# Editing a minibinder against ribosomal protein bS20

The target is the bacterial small ribosomal subunit protein bS20.

Target sequence: MAHHKSAKKRIRSDAVKRDRNRSYLSSVRTAVKSFRNAAEGGEQGENVQKLFVAAQKALTKAASKGILHKNNASRKVARLSAVLNKAQKGEFKADVKKK

Starting binder sequence: GPEDVDLEIEVEEDGDTYTYTAEIVDWDGEPYEIYISVNDGEELLATADGDEYTVTRLKSEDDSEPMLYVDAIAFKDGNLADWFIQIFRIQ

The predicted pose of the binder on its target:
Amino acid sequence: MAHHKSAKKRIRSDAVKRDRNRSYLSSVRTAVKSFRNAAEGGEQGENVQKLFVAAQKALTKAASKGILHKNNASRKVARLSAVLNKAQKGEFKADVKKK
Amino acid sequence: GPEDVDLEIEVEEDGDTYTYTAEIVDWDGEPYEIYISVNDGEELLATADGDEYTVTRLKSEDDSEPMLYVDAIAFKDGNLADWFIQIFRIQ
Repeated sequence: MAHHKSAKKRIRSDAVKRDRNRSYLSSVRTAVKSFRNAAEGGEQGENVQKLFVAAQKALTKAASKGILHKNNASRKVARLSAVLNKAQKGEFKADVKKK
Repeated sequence: GPEDVDLEIEVEEDGDTYTYTAEIVDWDGEPYEIYISVNDGEELLATADGDEYTVTRLKSEDDSEPMLYVDAIAFKDGNLADWFIQIFRIQ
């Protein structure tokens, strides 16, 4: 079991890290959501491309800061690229499943 | 350092409820904390059943718009393991 002081320092450090991650993820989440709303709403052209690039940069920056694993960020960028391609073809759909 | 898991999200409707599931793909058998938020709402701690983490809600709580924005964030030992968002259309 860790020292009392060491345990307190680690607990506070973990909480600060989680708070920073949640705050930064909020901005990444907003960028991804803005992109998906534009793409799935049928928007074409420069704005949706700008939103895609902004989301990609936010994910890449999170990885460079050690907030997301590099492989995780790369996977998410690939998924956003697939969303763009499918939405522009009118093919992307995620539907609520019925039981 | 950050963990690396792969979350997938599904939504099922059954009567008057939506069940939101975050699944850990290729689960390592270890426990996680996964929080699910719908339409920028409160983060809710999901109930674990193996590799599936679920929250069940009344449709009336979440169906004010034609879309469900489902956000999942997973932690292992306080470290971020994954975050994912999926958008679902209400049929």

All structures and outcomes here come from computation, and none has been measured in an experiment.

## Step 1: Asp71Arg

What follows from reversing the charge at position 71, in the binder's strand 6?

Predicted affinity is far lower, so the starting design remains the current lead. Asp71 forms a salt bridge with target Arg29, whereas the variant cannot be placed reliably on the target. The likely cause is that an attraction becomes a repulsion between two arginines.

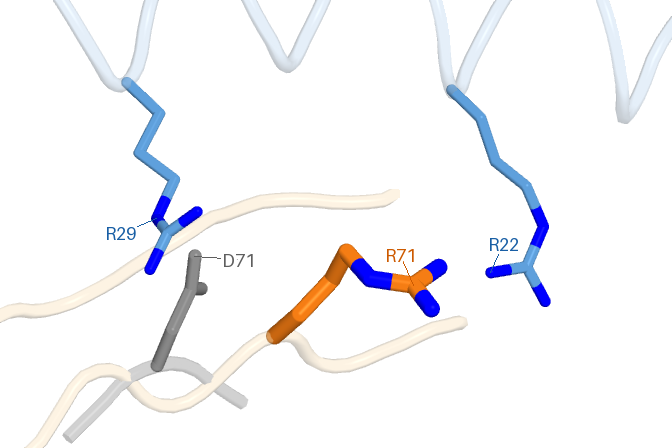
Asp71Arg laid onto the earlier pose near target Arg22 and Arg29, with the old side chain gray, the new one orange and target residues blue. Dashes in these pictures mark polar contacts in a single prediction; the text counts only contacts that most of the models share.

## Step 2: Glu10Thr + Tyr69Phe

How does the binder fare with threonine in strand 1 and phenylalanine in strand 6?

Predicted binding is about the same, and neither edit is kept. Glu10 packs against target Lys97 and pairs with its charge, while threonine only grazes it. Phe69 still rests on target Lys33 and Asn37 but lacks the hydroxyl that hydrogen-bonds to Asn37. Neither polar contact appears essential.

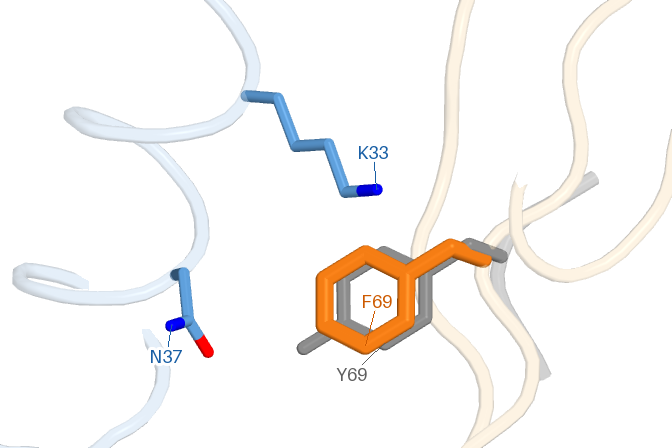
Tyr69Phe beside target Lys33 and Asn37.

## Step 3: Ser37Leu + Phe75Met

What do leucine in strand 3 and methionine in strand 6 do together?

They leave predicted affinity essentially level, and the current lead stands. Binder position 37 has no lasting target contact with either residue. Methionine gives up the packing of Phe75 against target Arg18 and Arg22. Elsewhere some packing is lost, while the backbone of binder Ala81 gains a hydrogen bond to target Asn72, which may compensate.

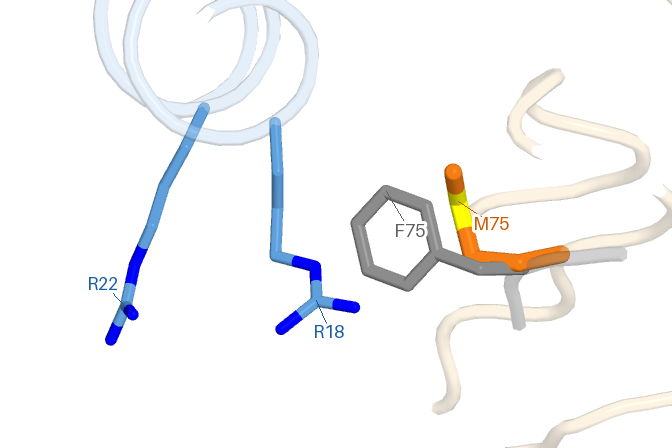
Phe75Met with target Arg18 and Arg22.

## Step 4: Glu12Asp + Arg89Asn

Suppose an acid in strand 1 is shortened and an arginine in strand 7 becomes neutral: what then?

By the model, the variant is about as likely to bind, and it is set aside. Asp12 loses the packing on target Lys99. Asn89 trades a salt bridge with target Asp95 for a hydrogen bond and removes a positive charge near target Lys93. Its backbone still pairs with target Ala94 and Val96, which may matter more than the side chain.

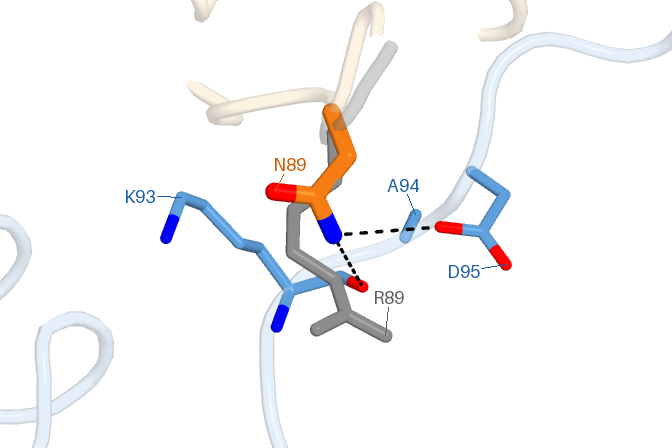
Arg89Asn near target Lys93, Ala94 and Asp95.

## Step 5: Glu10Met + Leu80Tyr

How does binding respond to methionine in strand 1 and tyrosine in strand 7?

The pair is predicted to weaken binding and is dropped. In the current lead, Glu10 pairs with target Lys97, and Leu80 sits against target Leu25, Ile67 and Leu68. The variant has no dependable pose. Since step 2 tolerates losing that salt bridge, a bulky tyrosine crowding the hydrophobic patch is the likelier cause, though it is not tested alone.

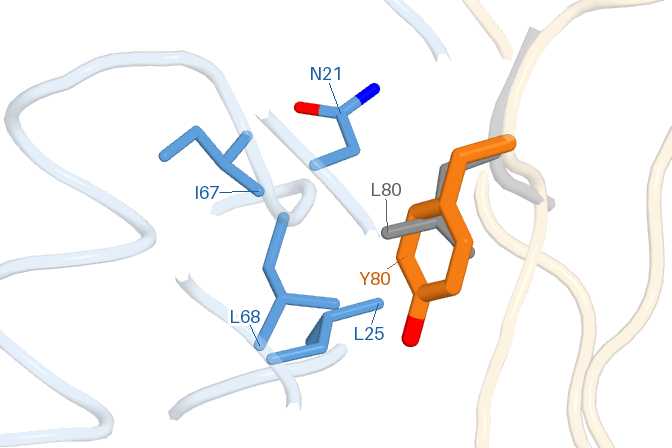
Leu80Tyr laid onto the earlier pose among target Asn21, Leu25, Ile67 and Leu68.

## Step 6: Gly78Glu

What happens when a glycine in a binder loop acquires an acidic side chain?

The design is far less likely to bind, by the model, and glycine stays. Gly78 only brushes target Arg18, and the variant has no trustworthy placement, so contacts explain little. Glycine may permit a backbone turn or a close approach that glutamate cannot.

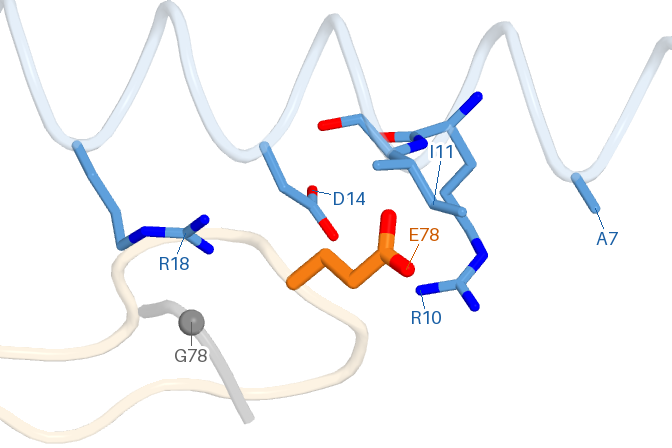
Gly78Glu laid onto the earlier pose near target Arg10, Asp14 and Arg18.

## Step 7: Val11Ala

What is the effect of trimming a valine in strand 1 to alanine?

Predicted affinity hardly moves, and the edit is not adopted. Both residues touch target Val96 and make a backbone hydrogen bond with target Lys97. This pairing needs no particular side-chain group, which probably explains why alanine suffices.

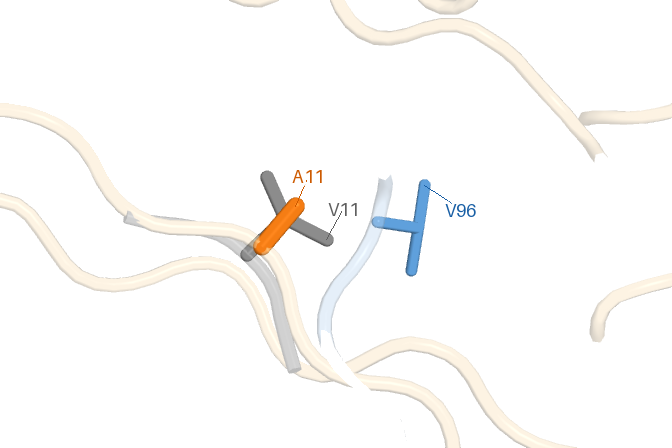
Val11Ala next to target Val96.

## Step 8: Asp82Asn

How does an amide compare with an acid of similar shape at this strand 7 position?

Binding is predicted to be much weaker, so the current lead is unchanged. Asp82 hydrogen-bonds to target Asn72 and forms a salt bridge with target Lys76; with asparagine, the model finds no convincing arrangement. An amide can still make hydrogen bonds, so the negative charge seems to be what matters.

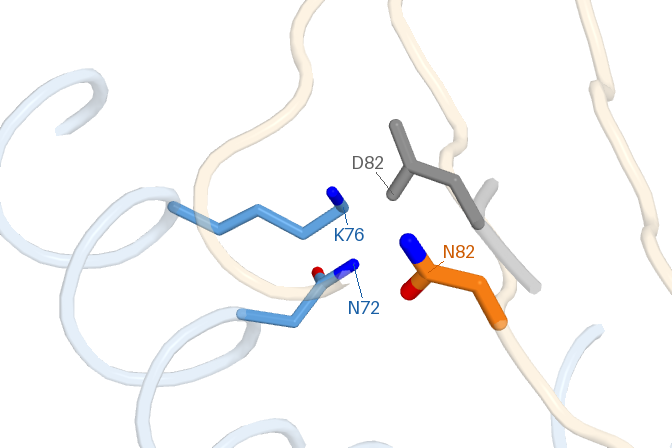
Asp82Asn laid onto the earlier pose beside target Asn72 and Lys76.

## Step 9: Val5Ile + Asp71Glu

What if a residue in the opening loop and the acid at position 71 each grow by one carbon?

Predicted affinity is far higher, and this variant becomes the current lead. Ile5 keeps valine's backbone hydrogen bonds to target Asn72 and Arg75. Glu71 retains the salt bridge to target Arg29 and also reaches target Lys33, adding packing and another salt bridge. That longer reach is a plausible explanation, although the two edits are not separated.

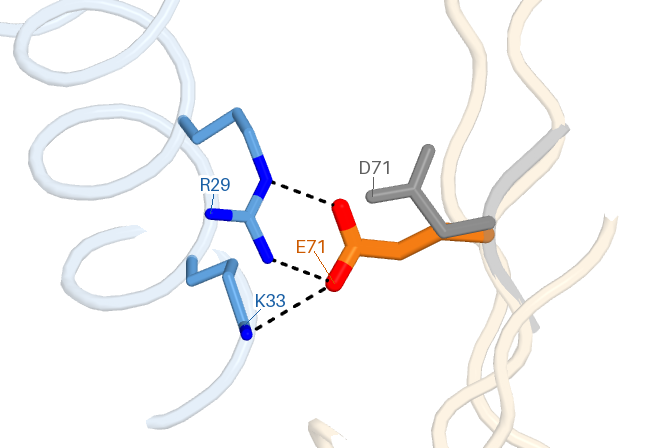
Asp71Glu with target Arg29 and Lys33.

## Step 10: Asp82Gly

How does the current lead respond to glycine at position 82?

Modelled affinity falls steeply, and aspartate is retained. Glycine loses the links to target Asn72 and Lys76, and new contacts elsewhere, including some with target Arg79, evidently do not make up for them. Together with step 8, this points to a need for the carboxylate.

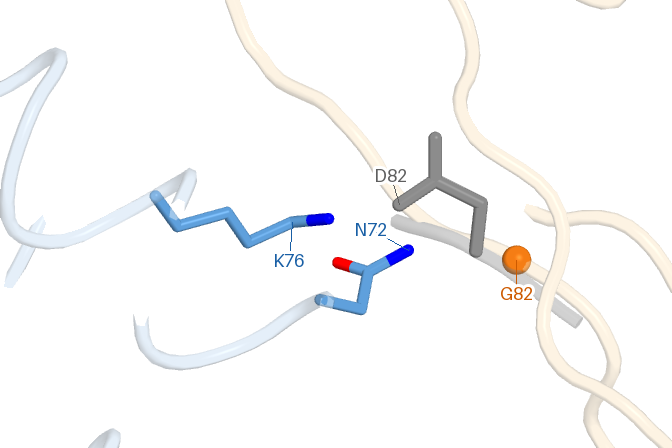
Asp82Gly near target Asn72 and Lys76.

## Step 11: Ile73Asp + Ile87Leu

What comes of replacing isoleucines in strands 6 and 7 with aspartate and leucine?

The model makes this variant far less likely to bind, and it is discarded. Asp73 gains a salt bridge to target Arg29 but loses isoleucine's packing on target Leu25. Leu87 stays on target Arg36 and shifts from Glu40 to Asn37. Putting a charge beside a hydrophobic surface may cost more than the salt bridge returns, but either edit could contribute.

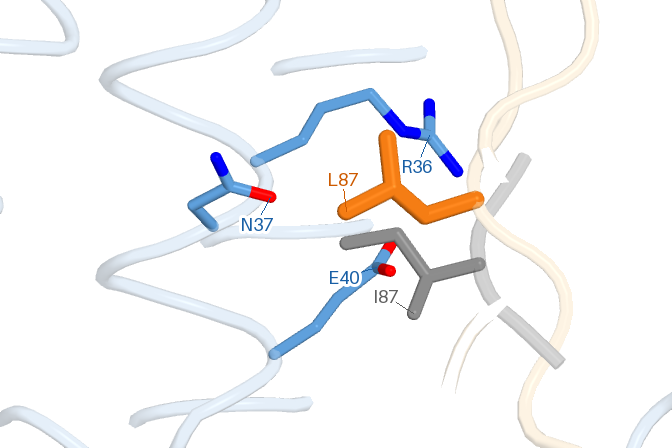
Ile87Leu beside target Arg36, Asn37 and Glu40.

## Step 12: Leu80Ile + Phe84Glu

Within strand 7, what results from moving a side-chain branch and exchanging a ring for an acid?

These edits are predicted to strengthen binding, and both pass into the current lead. Ile80 keeps contact with target Asn21 and Leu25 but leaves Ile67. Phe84 has no consistent partner in the previous lead, whereas Glu84 forms a salt bridge with target Lys76. Binder Ala81 also gains a backbone hydrogen bond to target Asn72. The added charge pairing could explain the gain, though neither edit is isolated.

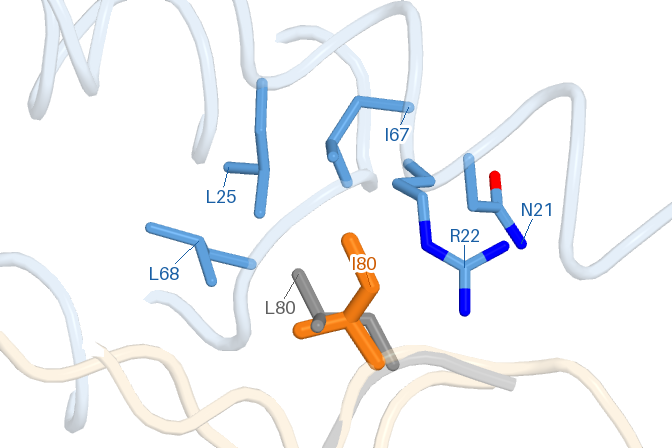
Leu80Ile among target Asn21, Leu25, Ile67 and Leu68.

## Step 13: Val11Leu + Ile80Thr

How does a larger residue at binder position 11 combine with a polar one at 80?

Predicted affinity is much lower, so neither is carried forward. Leu11 keeps valine's contacts, but binder Tyr18 and Arg89 lose theirs with target Val96. Thr80 hydrogen-bonds to target Asn21 and still touches target Leu25, which binder Trp83 no longer does. Poorer hydrophobic cover of Leu25, disturbed pairing at Val96, or both may be responsible.

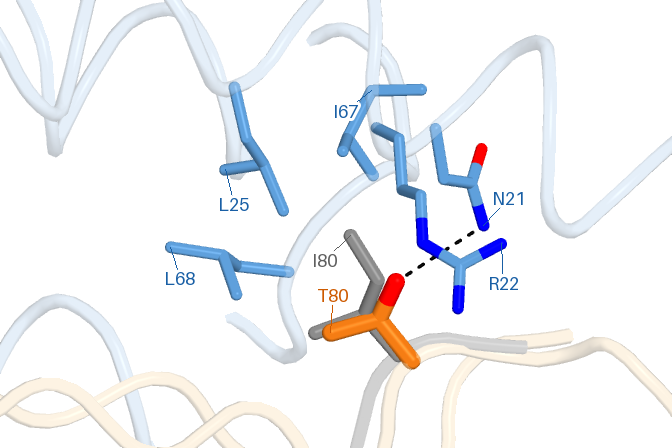
Ile80Thr with target Asn21, Leu25, Ile67 and Leu68.

## Step 14: Asp4Ser + Val11Leu

And if Val11Leu is paired with serine in the opening loop?

The variant is less likely to bind, by the model, and the current lead holds. Ser4 still touches target His69 but loses aspartate's hydrogen bond to Asn72 and salt bridge with Arg75. Here Leu11 loses steady contact with the target, and binder Glu13 loses its backbone pairing with target Lys97 and Lys99. Both variants containing Leu11 fare worse, which casts suspicion on it without isolating it.

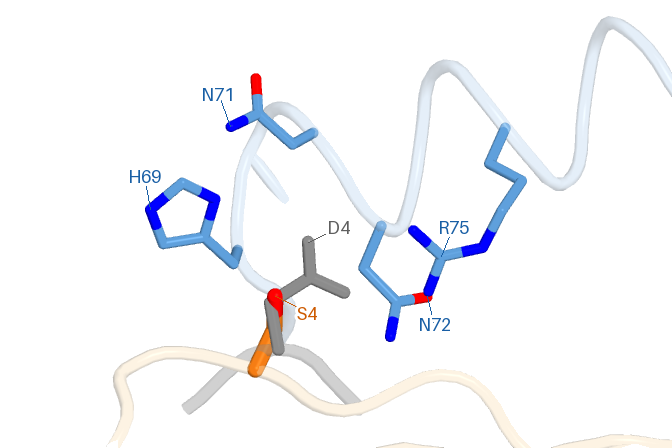
Asp4Ser near target His69, Asn71, Asn72 and Arg75.

## Step 15: Ile85Tyr

What does tyrosine do at position 85 of strand 7?

Predicted affinity is higher, making this the current lead. Isoleucine packs against target Lys33 alone, while tyrosine also lies against Arg36 and hydrogen-bonds to Asn37, as binder Tyr69 loses its own bond to that residue. A broad ring with a polar tip probably suits these long side chains and the neighbouring amide.

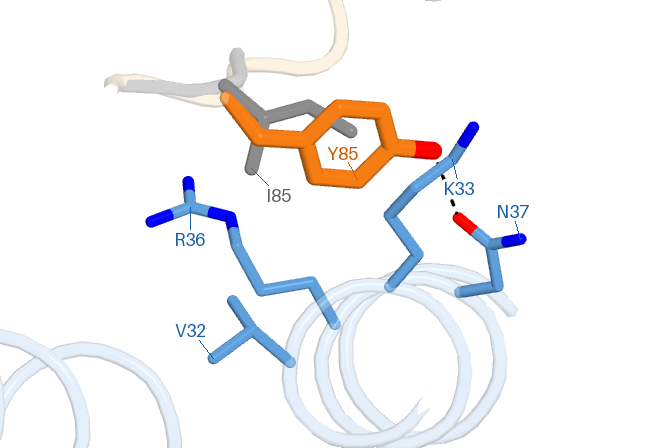
Ile85Tyr beside target Val32, Lys33, Arg36 and Asn37.

## Step 16: Glu3Gly

What follows when an acid near the binder's N-terminus becomes glycine?

Computed binding is practically unchanged, and the edit is left out. Either residue only skims target His69, so there appears to be little to lose or gain.

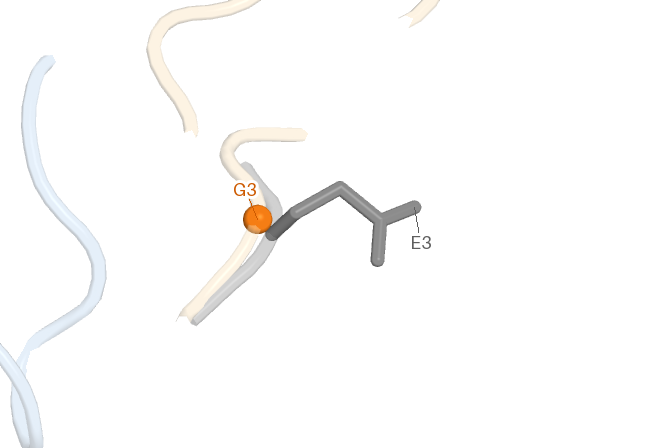
Glu3Gly, with no target residue close enough to be drawn.

## Step 17: Pro2Glu + Ile80Leu

How does the design fare with glutamate in the opening loop and leucine back at position 80?

Its predicted affinity is about equal, and the current lead stays. Glu2 gives up proline's packing on target Gly66, Leu68 and His69, while binder Gly1 gains backbone hydrogen bonds to target Gly66 and Ile67. Leu80 regains contact with target Ile67. Unless the edits offset each other, leucine and isoleucine serve similarly, which would point to Glu84 in step 12.

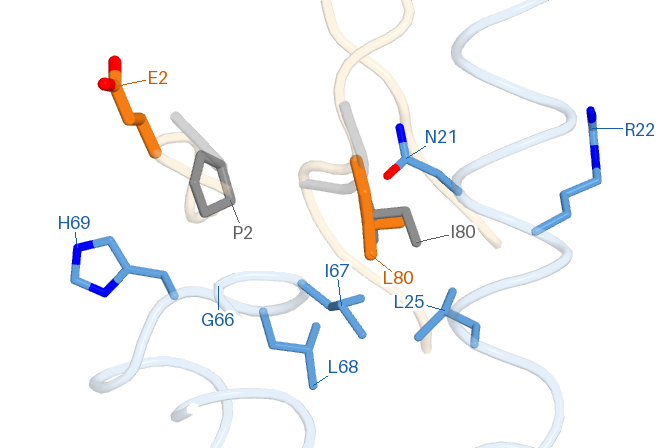
Pro2Glu + Ile80Leu with target Asn21, Leu25 and Gly66 to His69.

## Step 18: Glu12Tyr

What does an aromatic ring do at position 12 of strand 1?

The model shows no appreciable change in binding, and glutamate is kept. Tyr12 adds packing on target Lys97 to the existing contact with Lys99. With aspartate also tolerated in step 4, this position seems permissive.

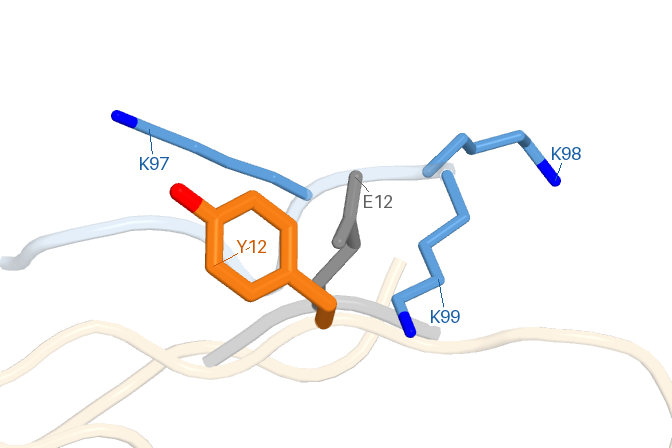
Glu12Tyr near target Lys97, Lys98 and Lys99.

## The resulting design

The best design is that of step 15, carrying Val5Ile + Asp71Glu + Leu80Ile + Phe84Glu + Ile85Tyr. Its predicted affinity is far higher than that of the start, and its interface is modelled with confidence.

Final binder sequence: GPEDIDLEIEVEEDGDTYTYTAEIVDWDGEPYEIYISVNDGEELLATADGDEYTVTRLKSEDDSEPMLYVEAIAFKDGNIADWEYQIFRIQ

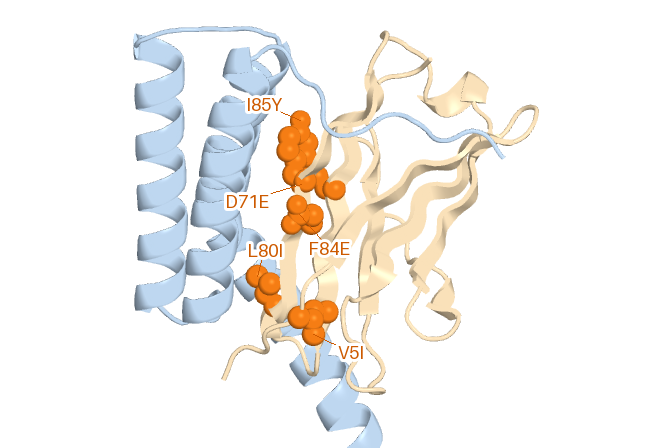
The final complex, with the target pale blue, the binder pale orange and side chains that differ from the start as orange spheres.

## What this target wants from a binder

The predictions favor acids placed to meet the target's basic helices. Binder Asp82, facing target Asn72 and Lys76, has the most direct support. Glu71, reaching target Arg29 and Lys33, and Glu84, beside target Lys76, each belong to a favorable pair of edits. Asp4, facing target Arg75, also looks worth keeping.

They also favor hydrophobic cover for target Leu25, from binder Ile73, Trp83 and isoleucine or leucine at 80, along with tyrosine at 85 against target Lys33, Arg36 and Asn37. Along the target's tail, binder positions 11, 13 and 89 pair through the backbone, and several side-chain changes in that region are tolerated.

The predictions argue against a positive charge at binder position 71, a neutral residue at 82 and glutamate in place of Gly78. On the less certain evidence of paired edits, they also disfavor aspartate at 73, tyrosine or threonine at 80, and leucine at 11.